Student: The target is a MarR family transcriptional regulator from Natrialbaceae, possibly just one domain of it, and the binder is a 94-residue minibinder.

Target: MGTALVTMSSQKQRSEPRIEPIPDELDSAQAKLVYLCLEATGGATADDLGDLLAMKQLSILSLLNTLSSEDLIERRGEEYVVAN

Starting binder: SEEEIEELFREIFEIIKRRRNAAKKLVEKAKNSKSFPEILRAMFEIFIEELKEIIKEFKKRIDKERIRELYKQIKKEMKKFFKEIIEEFEKENQ

Co-folded model of the target and the binder:
Amino acid sequence: MGTALVTMSSQKQRSEPRIEPIPDELDSAQAKLVYLCLEATGGATADDLGDLLAMKQLSILSLLNTLSSEDLIERRGEEYVVAN
Amino acid sequence: SEEEIEELFREIFEIIKRRRNAAKKLVEKAKNSKSFPEILRAMFEIFIEELKEIIKEFKKRIDKERIRELYKQIKKEMKKFFKEIIEEFEKENQ
């Protein structure tokens, strides 16, 4: 029963419970929108995202590359999902 | 000129139509997510940036006061549109 457990509880107290942290890399509204839509759908292809968000495929692919390079999402076959 | 105003209206109408349609698709695809309100807020922010870019193109060509009033009116109407969708979501899922 260590003090480390209490310290970890104190950290949780500073950040109110939410489904996800707000990563600094998501300052742009477009990147945030793509990330949140992947979270909400459980995964999507680039085509699905373009249709859903009314965004050009090149923009979608650029945002997916950025999110992936920051380890916020990962590719599973043709789909992208939020990284755990 | 009135021709410049009509051109501005067409550009703005196109982004309004695009964003309203995208929001309606999100209702069908993401309404069961607890992140749905945040998704719609992000889309509203994208709309505002798109609106600002269009207005920037017309700033020197149209009277500043007319542009300010148009911007305020459109922002208010689109904010209400997104807010009503979020409120409907909260009623059906709360």

Where do they meet?

Tutor: The binder's first two helices lie against a mostly helical surface of the target. It includes a stretch from Ala29 to Ala40, containing Leu33 and Leu36, and a patch formed by Asp51, Leu52, Leu53 and Ala54. All the structures and outcomes here are computed, so they are plausible but untested by experiment.

Student: The first round makes Lys25→Glu/Leu26→Ala/Glu38→Gln in the binder. What happens?

Tutor: Lys25 hydrogen-bonds to the backbone of target Asp51, Leu26 rests against target Leu52 and Leu53, and Glu38 against target Leu36. The variant is predicted to bind far worse, and no reliable pose emerges. Losing a hydrogen-bond donor and shrinking a hydrophobic side chain could both hurt, but the mutations cannot be judged separately.

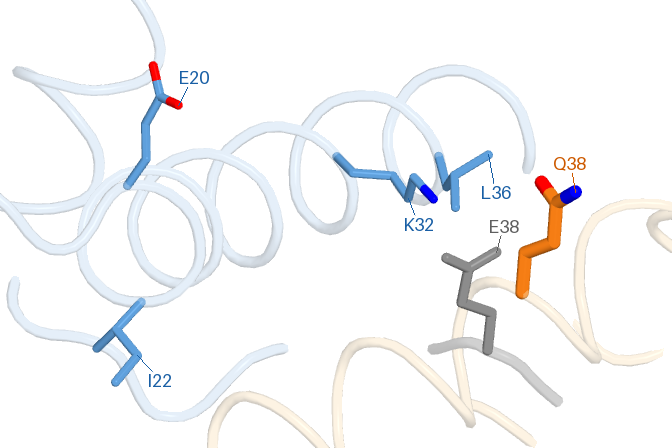
Glu38→Gln near target Lys32 and Leu36, with the old side chain gray, the new one orange and target residues blue. These views use one predicted model apiece and draw its polar contacts as dashes; the text counts only contacts that most of the models share.

Student: What about Arg18→Tyr?

Tutor: Binder Arg18 lies against target Ala54. Computed binding drops sharply, and the binder's placement becomes uncertain. Perhaps a rigid ring cannot follow the path of arginine's flexible chain.

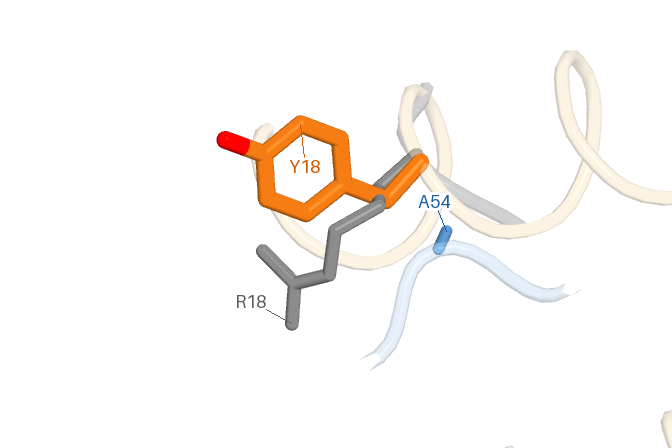
Arg18→Tyr beside target Ala54.

Student: And Ala30→Leu?

Tutor: Binder Ala30, in the first helix, only grazes target Ala40. The modelled interaction gets much stronger, and this becomes the working design. Leucine settles against Ala40, probably filling space that alanine leaves empty. Elsewhere, binder Lys25 gains contact with target Leu52 and binder Glu49 with target Glu25, while binder Leu26 loses target Leu53.

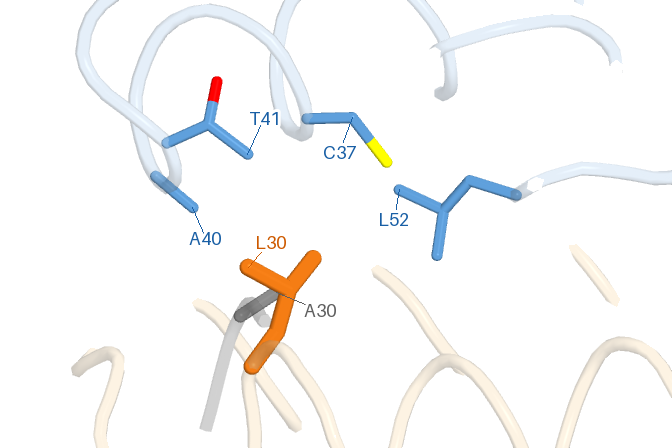
Ala30→Leu among target Cys37, Ala40, Thr41 and Leu52.

Student: With Leu30 in place, how does Ser35→Lys do?

Tutor: Binder Ser35, in the second helix, brushes target Leu36 and Glu39. Predicted binding is essentially unchanged, so the mutation is not kept. Lysine forms a salt bridge with Glu39, while binder Lys25 loses target Leu52. An exposed charge pair may earn little because water already satisfies both partners.

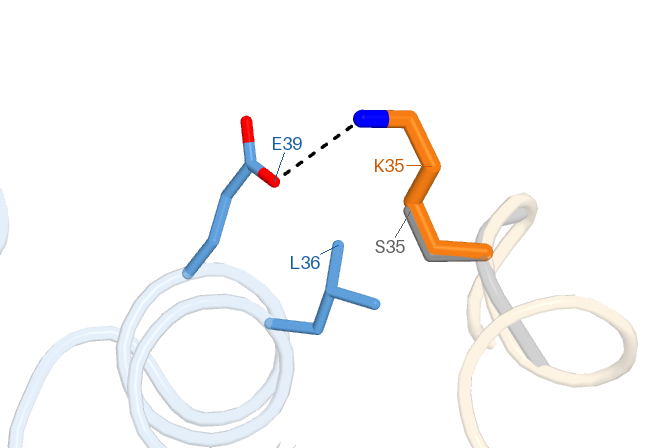
Ser35→Lys with target Leu36 and Glu39.

Student: What does Ile39→Val do?

Tutor: Binder Ile39 sits against target Leu33, Leu36 and Cys37. The mutation is predicted to impair binding. Valine keeps only Leu36, and binder Lys25 loses its hold on target Asp51 and Leu52. Despite small gains elsewhere, the shorter side chain seems to underfill this hydrophobic spot.

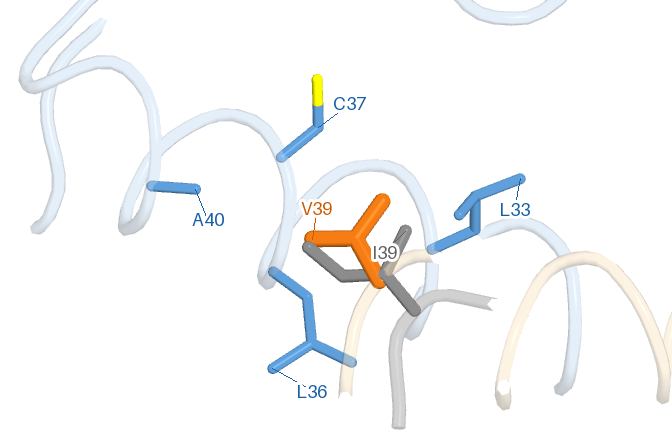
Ile39→Val with target Leu33, Leu36, Cys37 and Ala40.

Student: How about Ala22→Gly?

Tutor: Binder Ala22 makes only light contact with target Leu52, Leu53 and Ala54. The variant underperforms badly in silico. Glycine retains just a faint touch on Leu52. The methyl group may be a close fit here, and glycine also tends to destabilize helices.

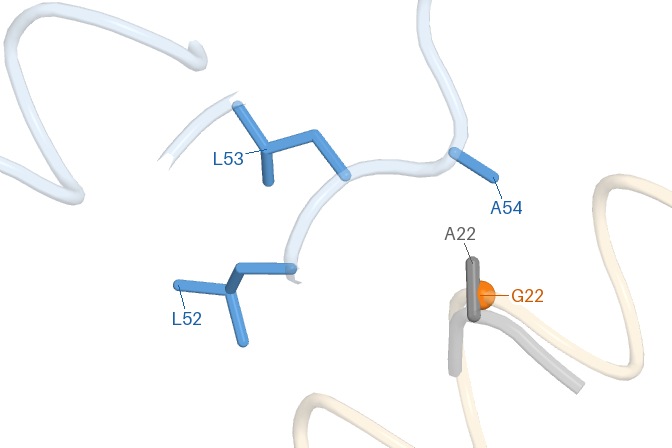
Ala22→Gly facing target Leu52, Leu53 and Ala54.

Student: And Glu53→Arg?

Tutor: Binder Glu53, in the second helix, has no lasting contact with the target. Computed binding goes down. Arginine skims target Leu26, and binder Lys25 loses target Leu52, but these small changes do not clearly explain the result.

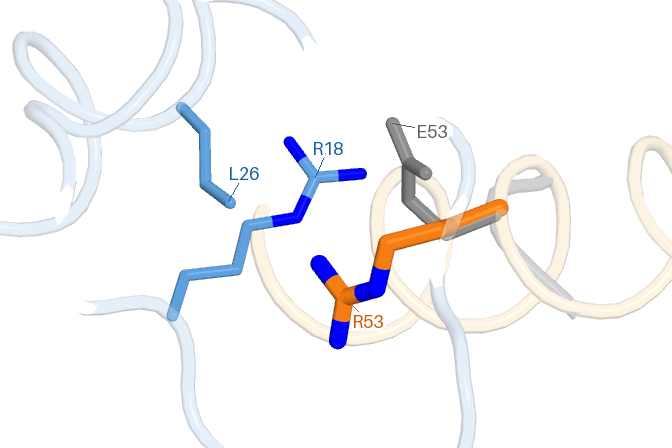
Glu53→Arg near target Arg18 and Leu26, with the old binder laid onto the new pose.

Student: What comes of Ala42→Ile?

Tutor: Binder Ala42 rests against target Leu33. The variant performs about the same in silico, so alanine stays. Isoleucine reaches target Ala29 and Lys32 as well, and binder Glu38 gains a salt bridge with Lys32. However, binder Lys25, Met43 and Glu49 lose contact with target Leu52, Leu33 and Glu25, respectively, so gains and losses may cancel.

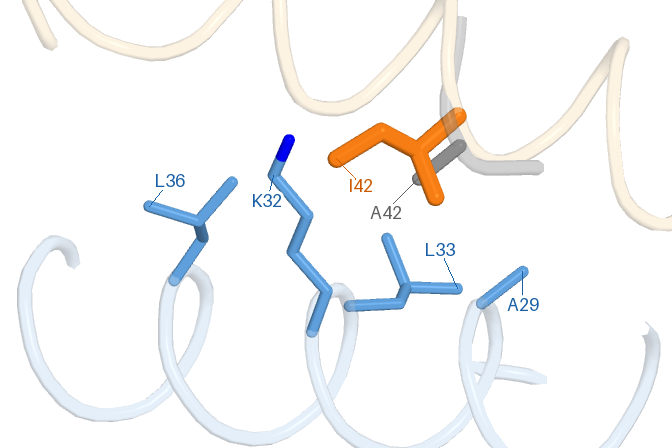
Ala42→Ile with target Ala29, Lys32, Leu33 and Leu36.

Student: What does Arg19→Lys/Ser35→Lys/Arg41→Glu give?

Tutor: Binder Arg19 hydrogen-bonds to the backbone of target Leu53 and Ala54, Ser35 brushes target Leu36 and Glu39, and Arg41 has no regular partner on the target. The modelled interaction gets much weaker. Lys35 again pairs with Glu39 and Glu41 stays clear of the target, but Lys19 loses the hydrogen bonds, and binder Arg18 and Lys25 also let go of that patch. Since Ser35→Lys is neutral alone, I suspect position 19, where arginine offers more hydrogen-bond donors than lysine, though an effect of Glu41 cannot be excluded.

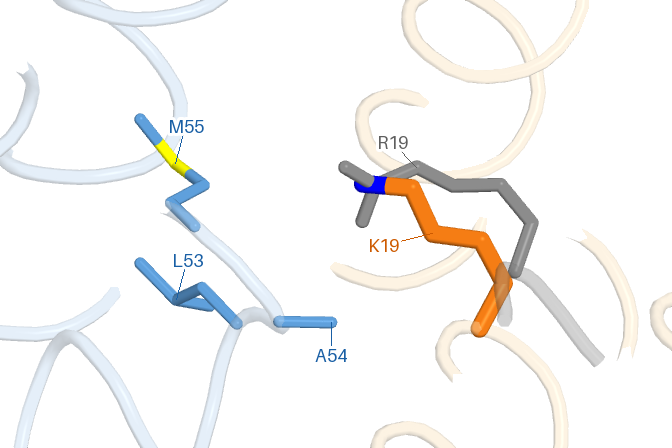
Arg19→Lys beside target Leu53, Ala54 and Met55.

Student: How does Met43→His fare?

Tutor: Binder Met43 spans target Leu33 and Leu53. The variant is predicted to bind worse. Histidine keeps Leu33 but misses Leu53, suggesting that a stiff, polar ring is a poor substitute for a flexible hydrophobic chain between these leucines.

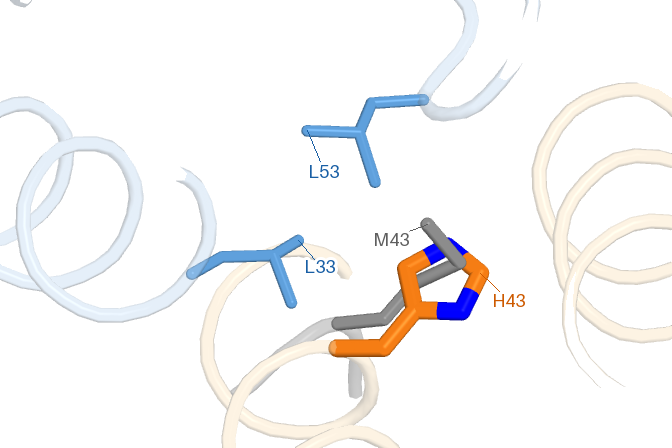
Met43→His with target Leu33 and Leu53.

Student: And Ile39→Trp?

Tutor: This replaces the binder isoleucine that meets target Leu33, Leu36 and Cys37. Computed binding falls steeply, with no dependable pose. Tryptophan is probably too bulky. Together with the valine result, that points to a narrow range of suitable sizes.

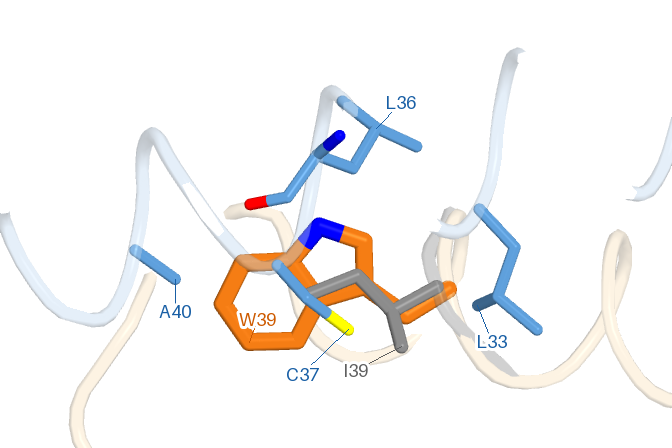
Ile39→Trp laid onto the earlier design's pose, with target Leu33, Leu36, Cys37 and Ala40.

Student: What about Leu30→Phe?

Tutor: Binder Leu30 sits against target Ala40. The variant underperforms the working design in silico. Yet phenylalanine reaches target Cys37, Thr41 and Leu52 as well as Ala40, and binder Lys25 trades its Leu52 contact for a salt bridge with target Asp51. Touching more does not guarantee a better fit: the ring may crowd a space that suits leucine.

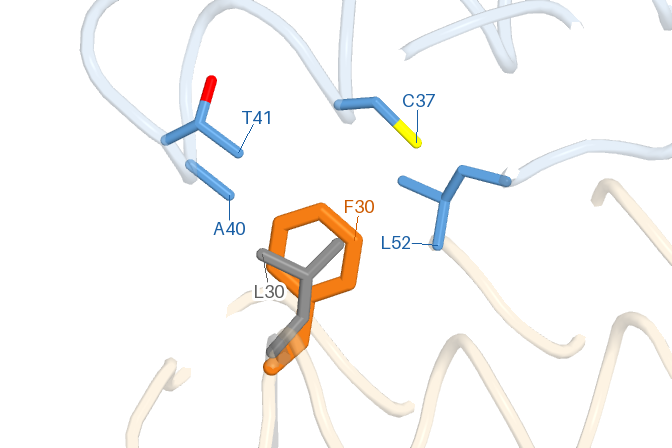
Leu30→Phe among target Cys37, Ala40, Thr41 and Leu52.

Student: What happens with Arg19→Phe/Ile39→Val/Ala42→Val?

Tutor: Binder Arg19 bonds to the backbone of target Leu53 and Ala54, Ile39 meets target Leu33, Leu36 and Cys37, and Ala42 meets Leu33. The set is predicted to impair binding severely. Phe19 has no stable contact, Val39 keeps only Leu36, and Val42 adds target Lys32. Val39 is already unfavorable alone, and the lost hydrogen bonds plausibly add to the cost.

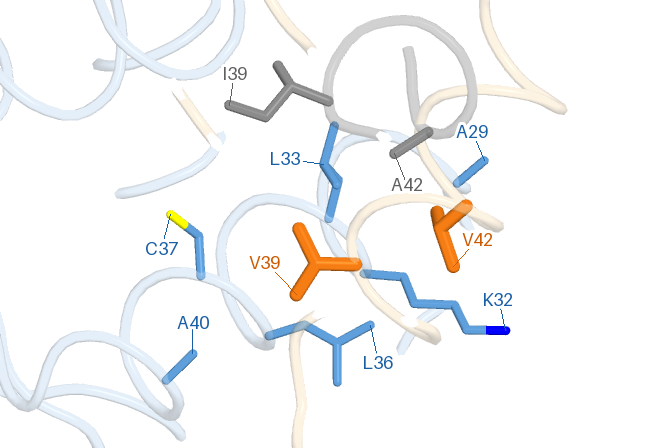
Ala42→Val and Ile39→Val with target Ala29, Lys32, Leu33, Leu36, Cys37 and Ala40.

Student: And Leu26→His/Ser33→Lys/Ala42→Gly?

Tutor: Binder Leu26 lies against target Leu52, Ser33 in the binder's loop just reaches target Ala40, and Ala42 rests against target Leu33. The modelled interaction weakens greatly, and the binder finds no convincing position. A polar ring against leucine and a glycine within a helix are both suspects, but neither is tested alone.

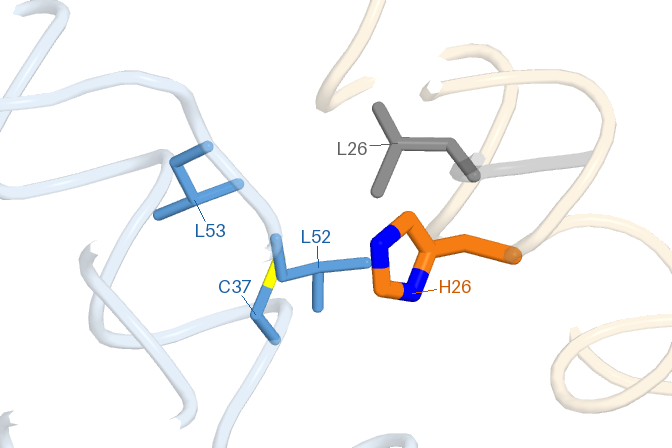
Leu26→His laid onto the earlier design's pose, with target Cys37, Leu52 and Leu53.

Student: How does Leu30→Arg/Glu38→Leu/Glu49→Lys turn out?

Tutor: Binder Leu30 contacts target Ala40, and Glu38 contacts target Leu36. Glu49 lies against target Leu26 and the like-charged Glu25. The variant is predicted to bind much worse. The pose shifts: Arg30 only skims target Ala40 and Thr41, Leu38 hardly reaches Leu36, and Lys49 finds no lasting partner. Binder Arg19 moves its hydrogen bonding from target Leu53 to the backbone of Asp51 and Leu52. Putting a charge at the hydrophobic position 30 may contribute, though the blame cannot be divided.

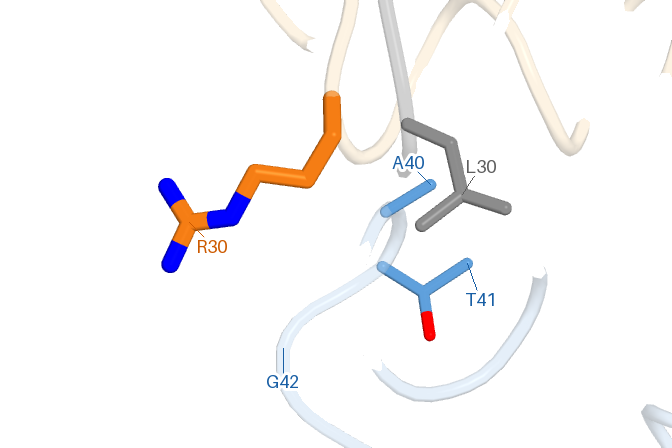
Leu30→Arg near target Ala40, Thr41 and Gly42, with the old binder laid onto the new pose.

Student: What does Ala42→Glu do?

Tutor: Binder Ala42 has target Leu33 as its partner. Computed binding declines. Glutamate touches Leu33 and target Lys32, but forms no salt bridge. Since isoleucine is tolerated, the likely problem is a charge beside leucine rather than size.

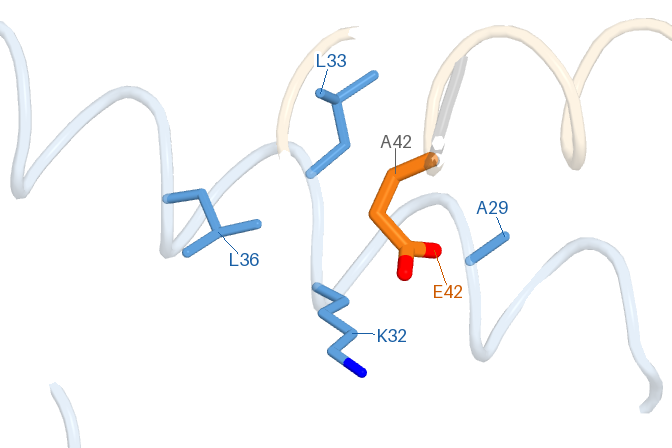
Ala42→Glu with target Ala29, Lys32, Leu33 and Leu36.

Student: And Ala22→Phe?

Tutor: Binder Ala22 lightly touches target Leu52, Leu53 and Ala54. The variant heavily underperforms in silico and yields no trustworthy pose. There is probably no room for a ring. With glycine also unfavorable, this position appears to need a small side chain.

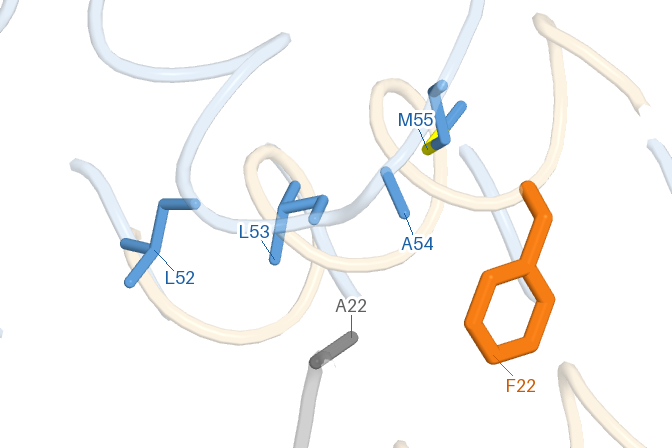
Ala22→Phe laid onto the earlier design's pose, with target Leu52, Leu53, Ala54 and Met55.

Student: What about Ser35→Lys/Ile46→Val/Lys52→Arg?

Tutor: Binder Ser35 brushes target Leu36 and Glu39, Ile46 contacts target Leu26, Ala29, Gln30 and Leu33, and Lys52 makes no consistent contact. The combination is predicted to improve binding and becomes the working design. Lys35 forms its salt bridge with Glu39, Val46 gives up only Leu26, and Arg52 stays off the target. Binder Ile39 loses target Leu33, and binder Glu53 comes near the like-charged target Asp24. These contacts do not readily explain the gain. Lys35 alone is neutral, so the other mutations probably contribute, separately or in concert with it.

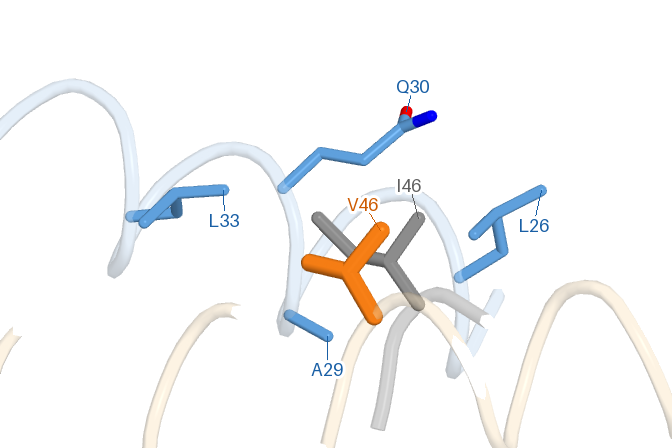
Ile46→Val with target Leu26, Ala29, Gln30 and Leu33.

Student: On that design, how does Met43→Phe do?

Tutor: Binder Met43 still spans target Leu33 and Leu53. The modelled interaction becomes far weaker. Phenylalanine, like histidine, keeps only Leu33. Binder Arg19 also loses its hydrogen bond to target Ala54, and binder Glu45 its salt bridge with target Lys32. Because even a hydrophobic ring fares poorly, methionine's shape and flexibility probably matter.

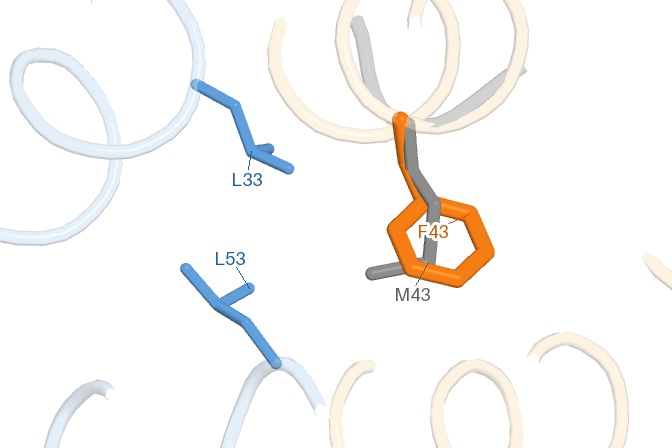
Met43→Phe with target Leu33 and Leu53.

Student: Which design comes out best overall?

Tutor: The one carrying Ala30→Leu/Ser35→Lys/Ile46→Val/Lys52→Arg. It is predicted to bind far better than the starting binder, with a confidently modelled interface.

Final binder: SEEEIEELFREIFEIIKRRRNAAKKLVEKLKNSKKFPEILRAMFEVFIEELREIIKEFKKRIDKERIRELYKQIKKEMKKFFKEIIEEFEKENQ

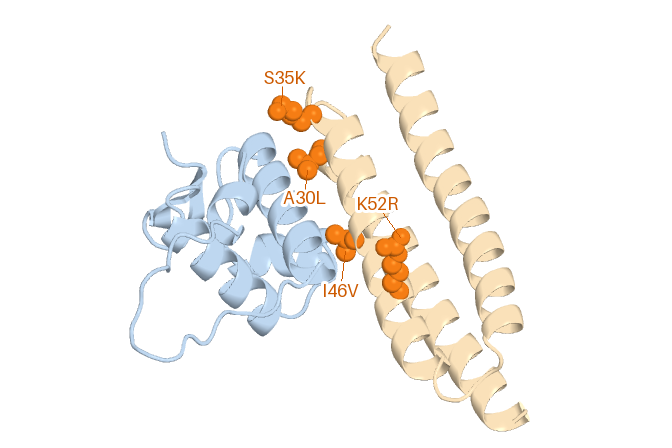
The final complex, with the target pale blue, the binder pale orange and side chains that differ from the start as orange spheres.

Student: So what does this target want from a binder?

Tutor: The predictions favor closely fitted aliphatic side chains against its hydrophobic surface. That means binder Leu30 against target Ala40, the clearest single gain, Ile39 against target Leu36, and a flexible Met43 across target Leu33 and Leu53. Binder position 42 accepts alanine or isoleucine, and Val46 covers target Ala29, Gln30 and Leu33.

At the target's Asp51 to Ala54 patch, they favor keeping binder Arg18 and a small Ala22. Binder Arg19 and Lys25 supply backbone hydrogen bonds there and Leu26 covers target Leu52, although those three are only changed in combinations. Binder Lys35 and Glu45 pair with target Glu39 and Lys32, but an added salt bridge need not raise predicted binding.

They argue against aromatic rings at binder positions 18, 22, 30, 39 and 43, against shrinking Ala22 or Ile39, and against glutamate at 42 or arginine at 53.